# Editing a minibinder against bacterial arsenate reductase

The starting design was a 72-residue minibinder that rested two helices against bacterial arsenate reductase, an enzyme that reduces arsenate to arsenite.

Target sequence: MTIYGIKNCNTVKSAIEWLNKNKIEFKFHDYKKEGITTVKLSEWCKQVGWESLVNKRGTTWRQLEEADQNKIVNEKSAIALMIEKTSVIKRPLIEENGKVLLLGFDEAEYKKVLK

Starting binder sequence: QQQQPPPTRAERIMLPILWRMGARARRRAEREGDRRRLAELAILADALEEFSDNFQFREEQEQRRQRRQQQQ

Backbone model:
């Protein structure tokens, strides 16, 4: 099981603390250090849709010029943005065996899915 | 297991202001070639990203609560 995110994100830290408290083993993938591949993003988009992965409410999206925001209209353009600016990818993401299990952190949802 | 409170009115007002200020400051530092200022702004942008992530989580949690109440 792999958790994807950014090390300094408080929401990611909360998810990790919950996993550790519940003795669930995982690998951490730091978007900023390791990046992310187009293959992985395409696999996720097929499962949850590119609109679910692009965080349009976050700082990275909101600080783009409007013209650059307007170019993001499909899976291809969304993947290009997410590769270039990994901080726009919604986090944390929990994946196991290629399947997206969870997106974001909600303790009740984690209990339901992982316990 | 206590849920976080919804975003406050002050938070809803300040977040867009902080986005605009950050974007303007970055563009100015880029035009002036101020590499030290760009590094400082990147640290602040990371902190603001963390705040907006928590803000969004709190909004979604409150929306789920309201939907459950409407279905009762």
């Amino acid at each position: 099981m792999t958790i994807y995110g950014i090390k300094n994100c408080n929401t990611v830290k909360s998810a990790i603390e919950w996993l550790n408290k519940n003795k669930i083993e995982f690998k951490f993938h730091d978007y900023k250090k390791e990046g992310i591949t187009t293959v992985k993003l395409s696999e996720w988009c097929k499962q949850v849709g590119w609109e679910s992965l692009v965080n349009k409410r976050g700082t990275t999206w909101r600080q783009l010029e409007e013209a650059d925001q307007n170019k993001i209209v499909n899976e291809k353009s969304a993947i290009a943005l997410m590769i270039e600016k990994t901080s726009v990818i919604k986090r944390p993401l929990i994946e196991e065996n290629g399947k997206v299990l969870l997106l974001g952190f909600d303790e009740a949802e984690y209990k339901k899915v992982l316990k | 297991q206590q849920q976080q409170p919804p975003p406050t009115r002050a938070e809803r007002i300040m977040l867009p202001i902080l986005w605009r200020m950050g974007a303007r400051a970055r563009r100015r530092a880029e035009r002036e070639g101020d590499r030290r200022r760009l590094a400082e702004l990147a640290i602040l942008a990371d902190a603001l990203e963390e705040f907006s992530d928590n803000f969004q989580f709190r909004e979604e949690q409150e929306q789920r609560r309201q939907r459950r109440q409407q279905q009762q």

Helix 2 of the binder supplied most of the interface. Its Glu49 and Ser52 hydrogen-bonded to the target's Thr59, while Glu49 and Asp53 formed salt bridges with the target's Arg91. On either side, binder Asp46 and Glu59 paired with target Lys32 and Arg57, respectively. From helix 1, Trp19 lay against the target's Thr59 and Arg62, and Arg27 paired with its Glu65.

All structures here were predicted, and every binding outcome was computed from them rather than measured.

## 1. A23K

Ala23, in binder helix 1, only grazed the target's Gln63. With lysine there, the design was far more likely to bind, by the model, and became the running best. Lys23 lay along the target's Gln63 and Glu65 and hydrogen-bonded to the backbone of Leu64. Its length probably bridged a gap that alanine could not, bringing a positive charge near an acidic residue.

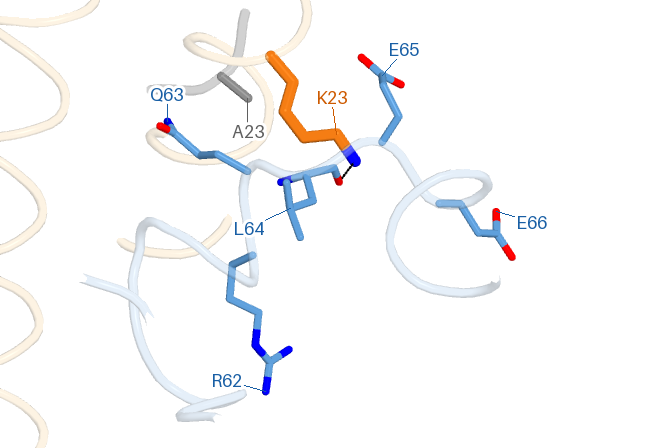
A23K, with the old side chain in gray, the new one in orange and target residues, including Gln63, Leu64 and Glu65, in blue. Each close-up shows one of several predicted models, with close polar atoms joined by dashes; the discussion ignores those that don't recur across predictions.

## 2. W19Q

The binder's Trp19, in helix 1, hydrogen-bonded to target Thr59 and rested against Thr59, Arg62 and Gln63. Glutamine was predicted to impair binding, so tryptophan stayed. Gln19 kept the Thr59 and Arg62 contacts but met Gln63 through a backbone hydrogen bond instead of packing, and binder Gln1 reached target Phe105. The smaller side chain may have covered less surface, though such similar contacts explain the result poorly.

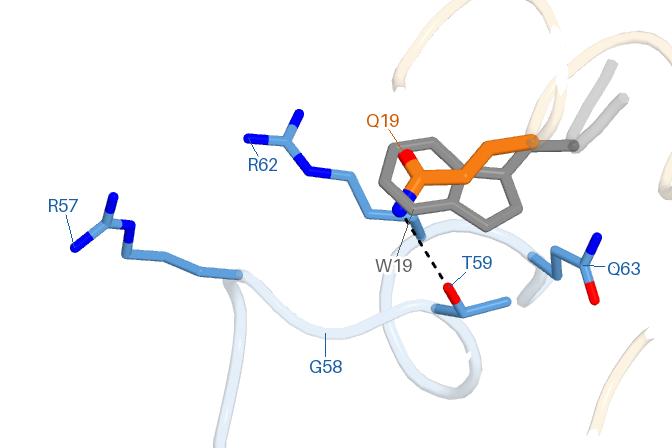
W19Q beside the target's Thr59, Arg62 and Gln63.

## 3. R27Y

Arg27, farther along binder helix 1, formed a salt bridge with the target's Glu65. By the model, the tyrosine variant was much less likely to bind, and it was set aside. Tyr27 made no lasting contact with the target. A neutral ring cannot replace arginine's charge pairing, which probably accounted for the loss.

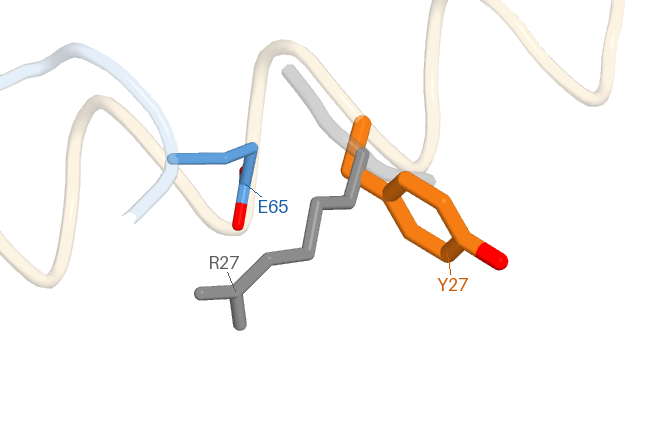
R27Y and the target's Glu65.

## 4. Q56I

In binder helix 2, Gln56 leaned on the target's Arg57 and hydrogen-bonded to its backbone. Isoleucine was predicted to improve binding, and Q56I joined A23K in the running best. Ile56 gave up the hydrogen bond but stayed against Arg57. A nonpolar side chain may have better suited the hydrocarbon stretch of that arginine.

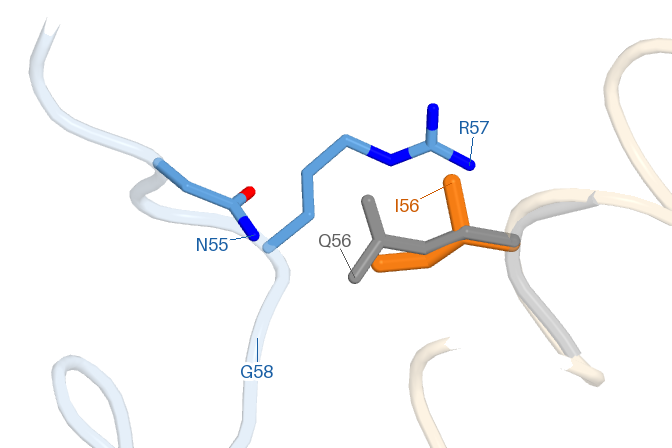
Q56I near the target's Asn55, Arg57 and Gly58.

## 5. W19Q

W19Q was tried again, now with Ile56 present. Binder Trp19 still touched the target's Thr59, Arg62 and Gln63. The variant was about as likely to bind as the running best, by the model, and was not kept. Gln19 preserved the hydrogen bonds to Thr59 and Gln63, losing only the packing against Gln63. The ring's value apparently depended on the rest of the design, for reasons the contacts did not reveal.

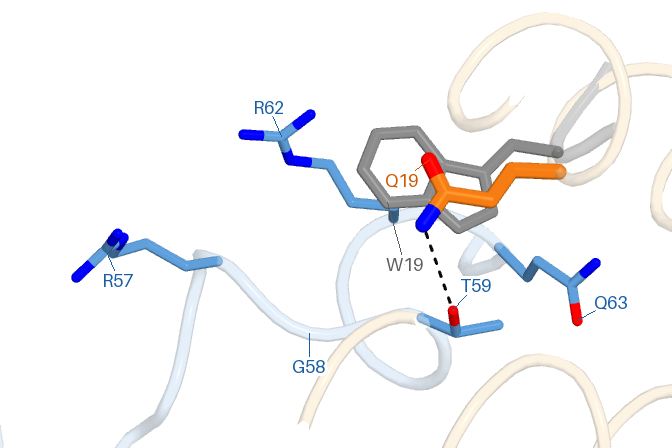
W19Q with target residues Thr59, Arg62 and Gln63.

## 6. E49F

Glu49, in binder helix 2, hydrogen-bonded to the backbone of target Thr59 and Thr60 and to the Thr60 side chain, and paired with Arg91. Phenylalanine was predicted to impair binding severely and was dropped. The model could not place this variant on the target with confidence. A bulky ring with neither charge nor hydrogen-bonding groups was presumably a poor match for so polar a site.

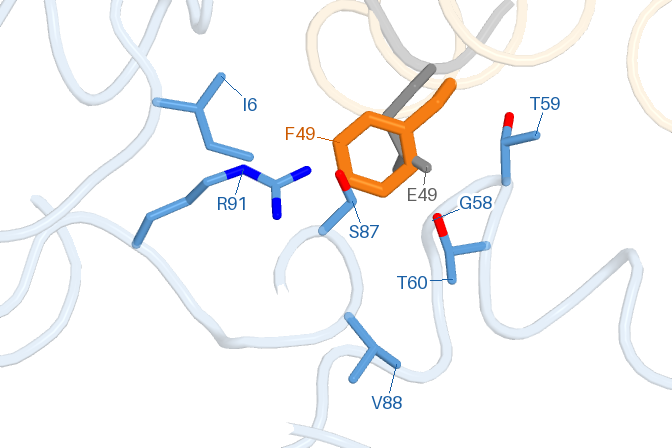
E49F laid onto the earlier design's pose, near the target's Thr59, Thr60 and Arg91.

## 7. E50S

The next binder residue, Glu50, touched and hydrogen-bonded to Asn8 in a target loop. Serine left predicted binding essentially unchanged, and the running best kept glutamate. Ser50 scarcely reached Asn8, which suggests that this contact had contributed little.

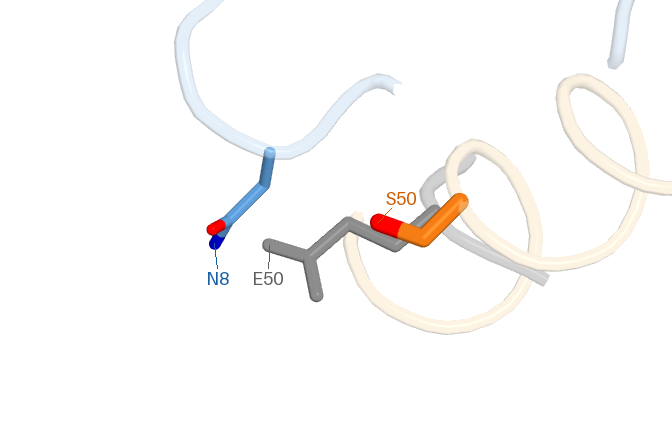
E50S next to the target's Asn8.

## 8. E49S

This edit put serine in place of binder Glu49, the partner of target Thr59, Thr60 and Arg91. The model rated the variant far less likely to bind, so Glu49 remained. Ser49 still touched Thr59 and hydrogen-bonded to Thr60, but the backbone hydrogen bonds and salt bridge were gone. The binder shifted, gaining hydrogen bonds elsewhere while its Trp19 lost much of its hold. Together with E49F, this suggests that the site needed glutamate's reach and charge, and that polarity alone was not enough.

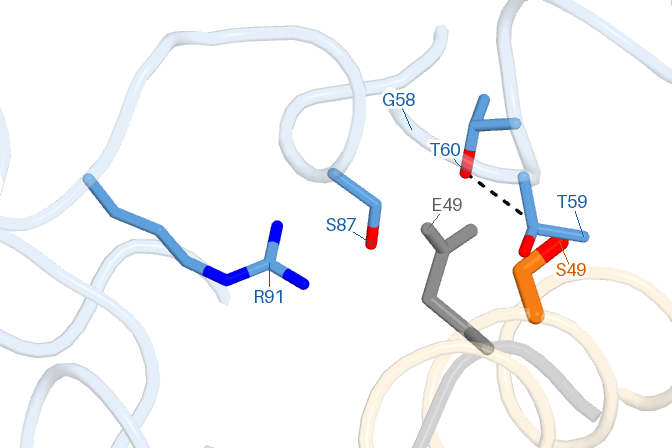
E49S among the target's Thr59, Thr60 and Arg91.

## 9. E60D

In the running best, Glu60 of helix 2 formed a salt bridge with the target's Arg57. Shortening it to aspartate made the design more likely to bind, by the model, and the edit was carried forward. Asp60 formed the same salt bridge, so the contacts do not explain the gain. One possibility is that a shorter side chain gave up less freedom on pairing.

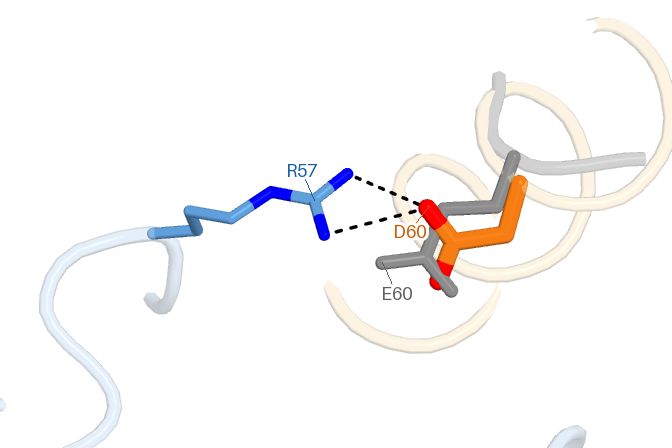
E60D beside the target's Arg57.

## 10. D53K

Asp53, in binder helix 2, sat against the target's Cys9 and paired with its Arg91. The change to lysine was predicted to impair binding greatly and was not adopted. No reliable placement of the binder emerged. Reversing the charge probably turned attraction to Arg91 into repulsion.

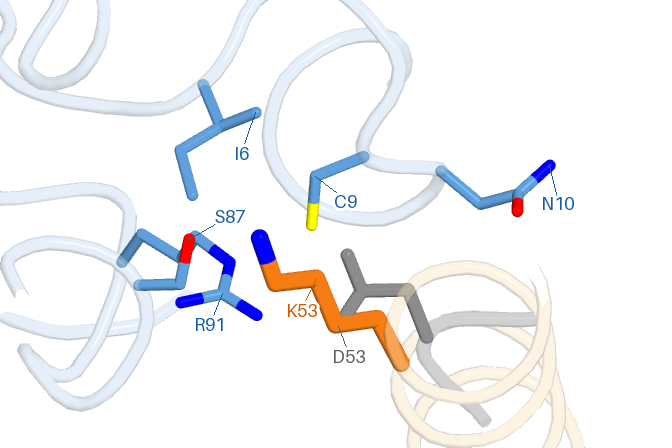
D53K laid onto the earlier design's pose, near the target's Cys9 and Arg91.

## 11. S52T

Ser52, in binder helix 2, hydrogen-bonded to both the backbone and the side chain of target Thr59. Threonine made binding far less likely, by the model, and serine was retained. Thr52 pressed against target Gly58 and kept only the side-chain bond to Thr59. Binder Trp19 lost its Thr59 contacts, while Glu49 picked up target Lys32 and Ser87. The added methyl group likely crowded a tight spot and disturbed its surroundings.

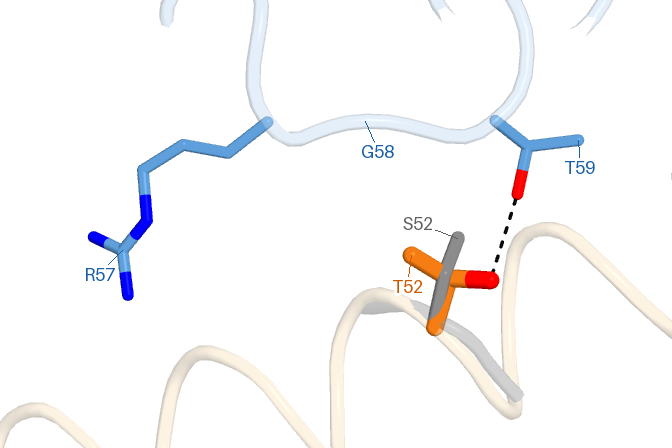
S52T with the target's Arg57, Gly58 and Thr59.

## 12. L48N

Leu48, in binder helix 2, lay against target Thr59 and hydrogen-bonded to it through its own backbone. The asparagine variant was less likely to bind, by the model, and the running best stood. Asn48 kept both contacts, but binder Trp19 lost its backbone bond to target Gln63, and binder Arg64 no longer rested on target Asp106. Leucine may have offered a better nonpolar surface for the methyl group of Thr59.

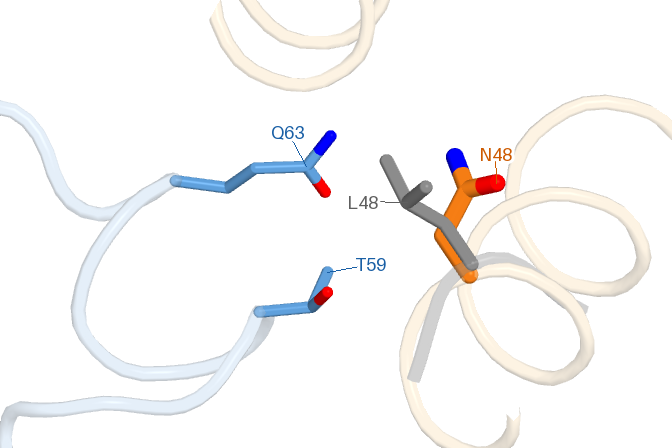
L48N near the target's Thr59 and Gln63.

## 13. F57Q

Phe57, in binder helix 2, covered Asn10, Thr11 and Ser14 on a target helix. Glutamine made no appreciable difference to predicted binding and was not carried forward. Gln57 touched Asn10 and hydrogen-bonded to Ser14, while binder Arg64 lost its bond to the backbone of target Phe105. The new hydrogen bond may have offset the lost contacts.

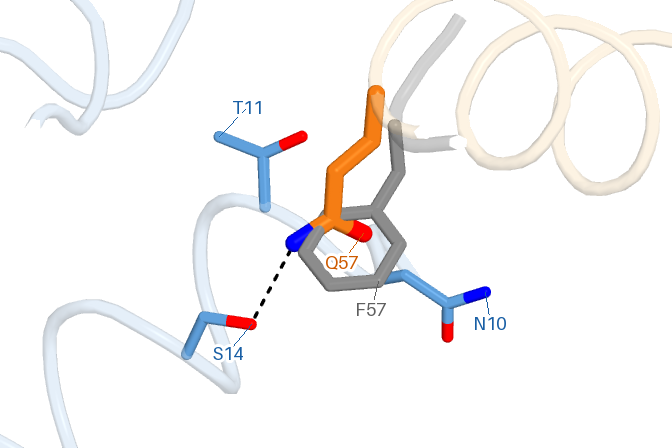
F57Q beside the target's Asn10, Thr11 and Ser14.

## 14. F57D

Aspartate next replaced the same binder phenylalanine, over target Asn10, Thr11 and Ser14. This edit was predicted to impair binding, so Phe57 stayed. Asp57 only brushed Thr11, and binder Asn54 and Arg64 also lost contacts. Aspartate was probably too short, or too costly to pull out of water, to cover a patch that phenylalanine and glutamine both reached.

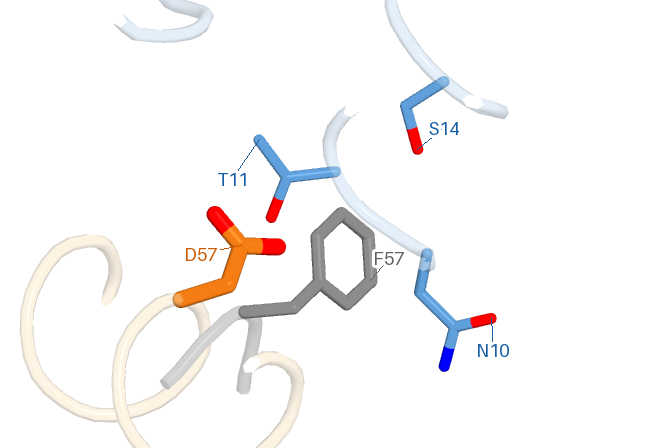
F57D with the target's Asn10, Thr11 and Ser14.

## 15. D53L

Leucine took the place of binder Asp53, which contacted target Cys9 and formed a salt bridge with Arg91. By the model, binding became much less likely, and the variant was discarded. Leu53 touched both residues but could not pair with the arginine's charge, and binder Arg26, Glu50 and Asn54 each lost a contact. Read alongside D53K, this points to a need for negative charge here.

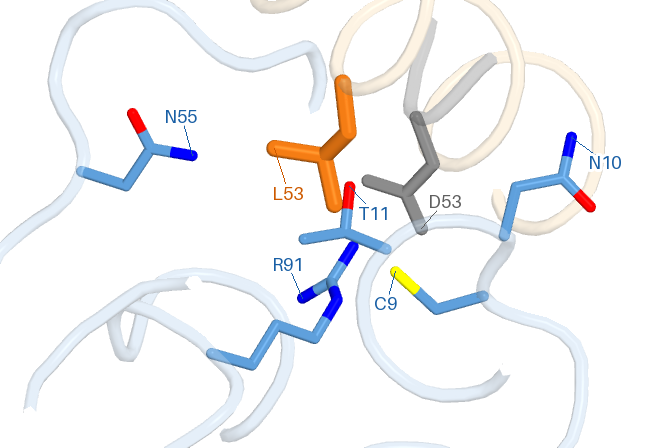
D53L near the target's Cys9, Asn10 and Arg91.

## 16. K23S

Lys23, in binder helix 1, lay along target Gln63 and Glu65 and hydrogen-bonded to the Leu64 backbone. Serine was predicted to impair binding sharply, and lysine was kept. Ser23 made only a hydrogen bond to the Gln63 backbone. Binder Arg26 lost its salt bridge with target Glu65, and binder Arg64 let go of target Phe105 and Asp106. Like the original alanine, serine probably lacked the length and charge that suited this site.

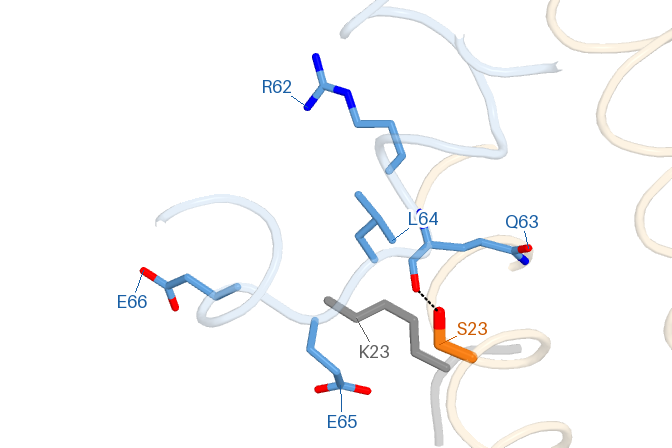
K23S beside the target's Gln63, Leu64 and Glu65.

## 17. E59K

Glu59, in binder helix 2, formed a salt bridge with the target's Arg57. The lysine variant was far less likely to bind, by the model, and did not replace the running best. Its position on the target was too uncertain to assign contacts. Repulsion between the new lysine and Arg57 was a likely cause.

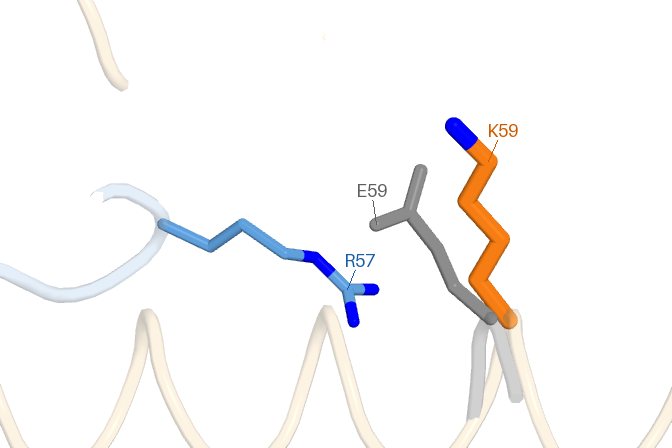
E59K laid onto the earlier design's pose, with the target's Arg57.

## The final design and what this target wants

The best design overall was variant 9, which carried A23K, Q56I and E60D. By the model, it was far more likely to bind than the starting design, and its interface was predicted with confidence.

Final binder sequence: QQQQPPPTRAERIMLPILWRMGKRARRRAEREGDRRRLAELAILADALEEFSDNFIFREDQEQRRQRRQQQQ

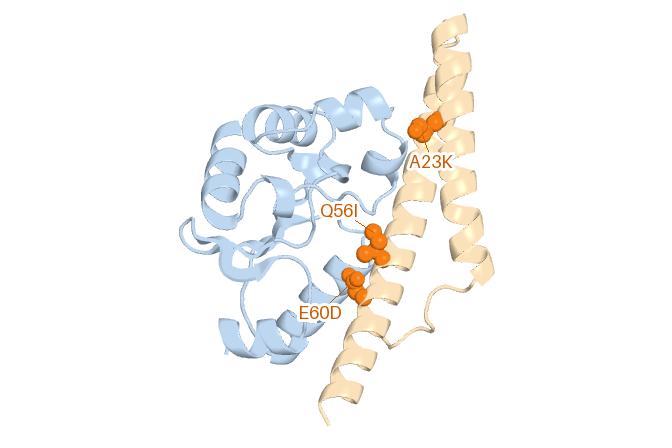
The final complex, with the target in pale blue, the binder in pale orange and the side chains that differ from the start as orange spheres.

On binder helix 2, the predictions favored acidic side chains facing the target's arginines: Glu49 and Asp53 at Arg91, and Glu59 and Asp60 at Arg57. Around target Thr59 and Thr60, they favored a close fit built from the hydrogen bonds of Glu49, a small serine at binder position 52 and a nonpolar leucine at 48. Isoleucine was preferred to glutamine at 56. On helix 1, they favored long, positive side chains, Lys23 and Arg27, directed toward target Glu65.

Other binder positions were more tolerant. Position 50 accepted serine, and 57 accepted glutamine but not aspartate. Tryptophan was the safer choice at 19, although glutamine matched it in one background.

The changes to avoid, by these predictions, were removing the charge at binder positions 27, 49 or 53, reversing it at 53 or 59, shortening Lys23, adding a branch at 52 and making 48 polar.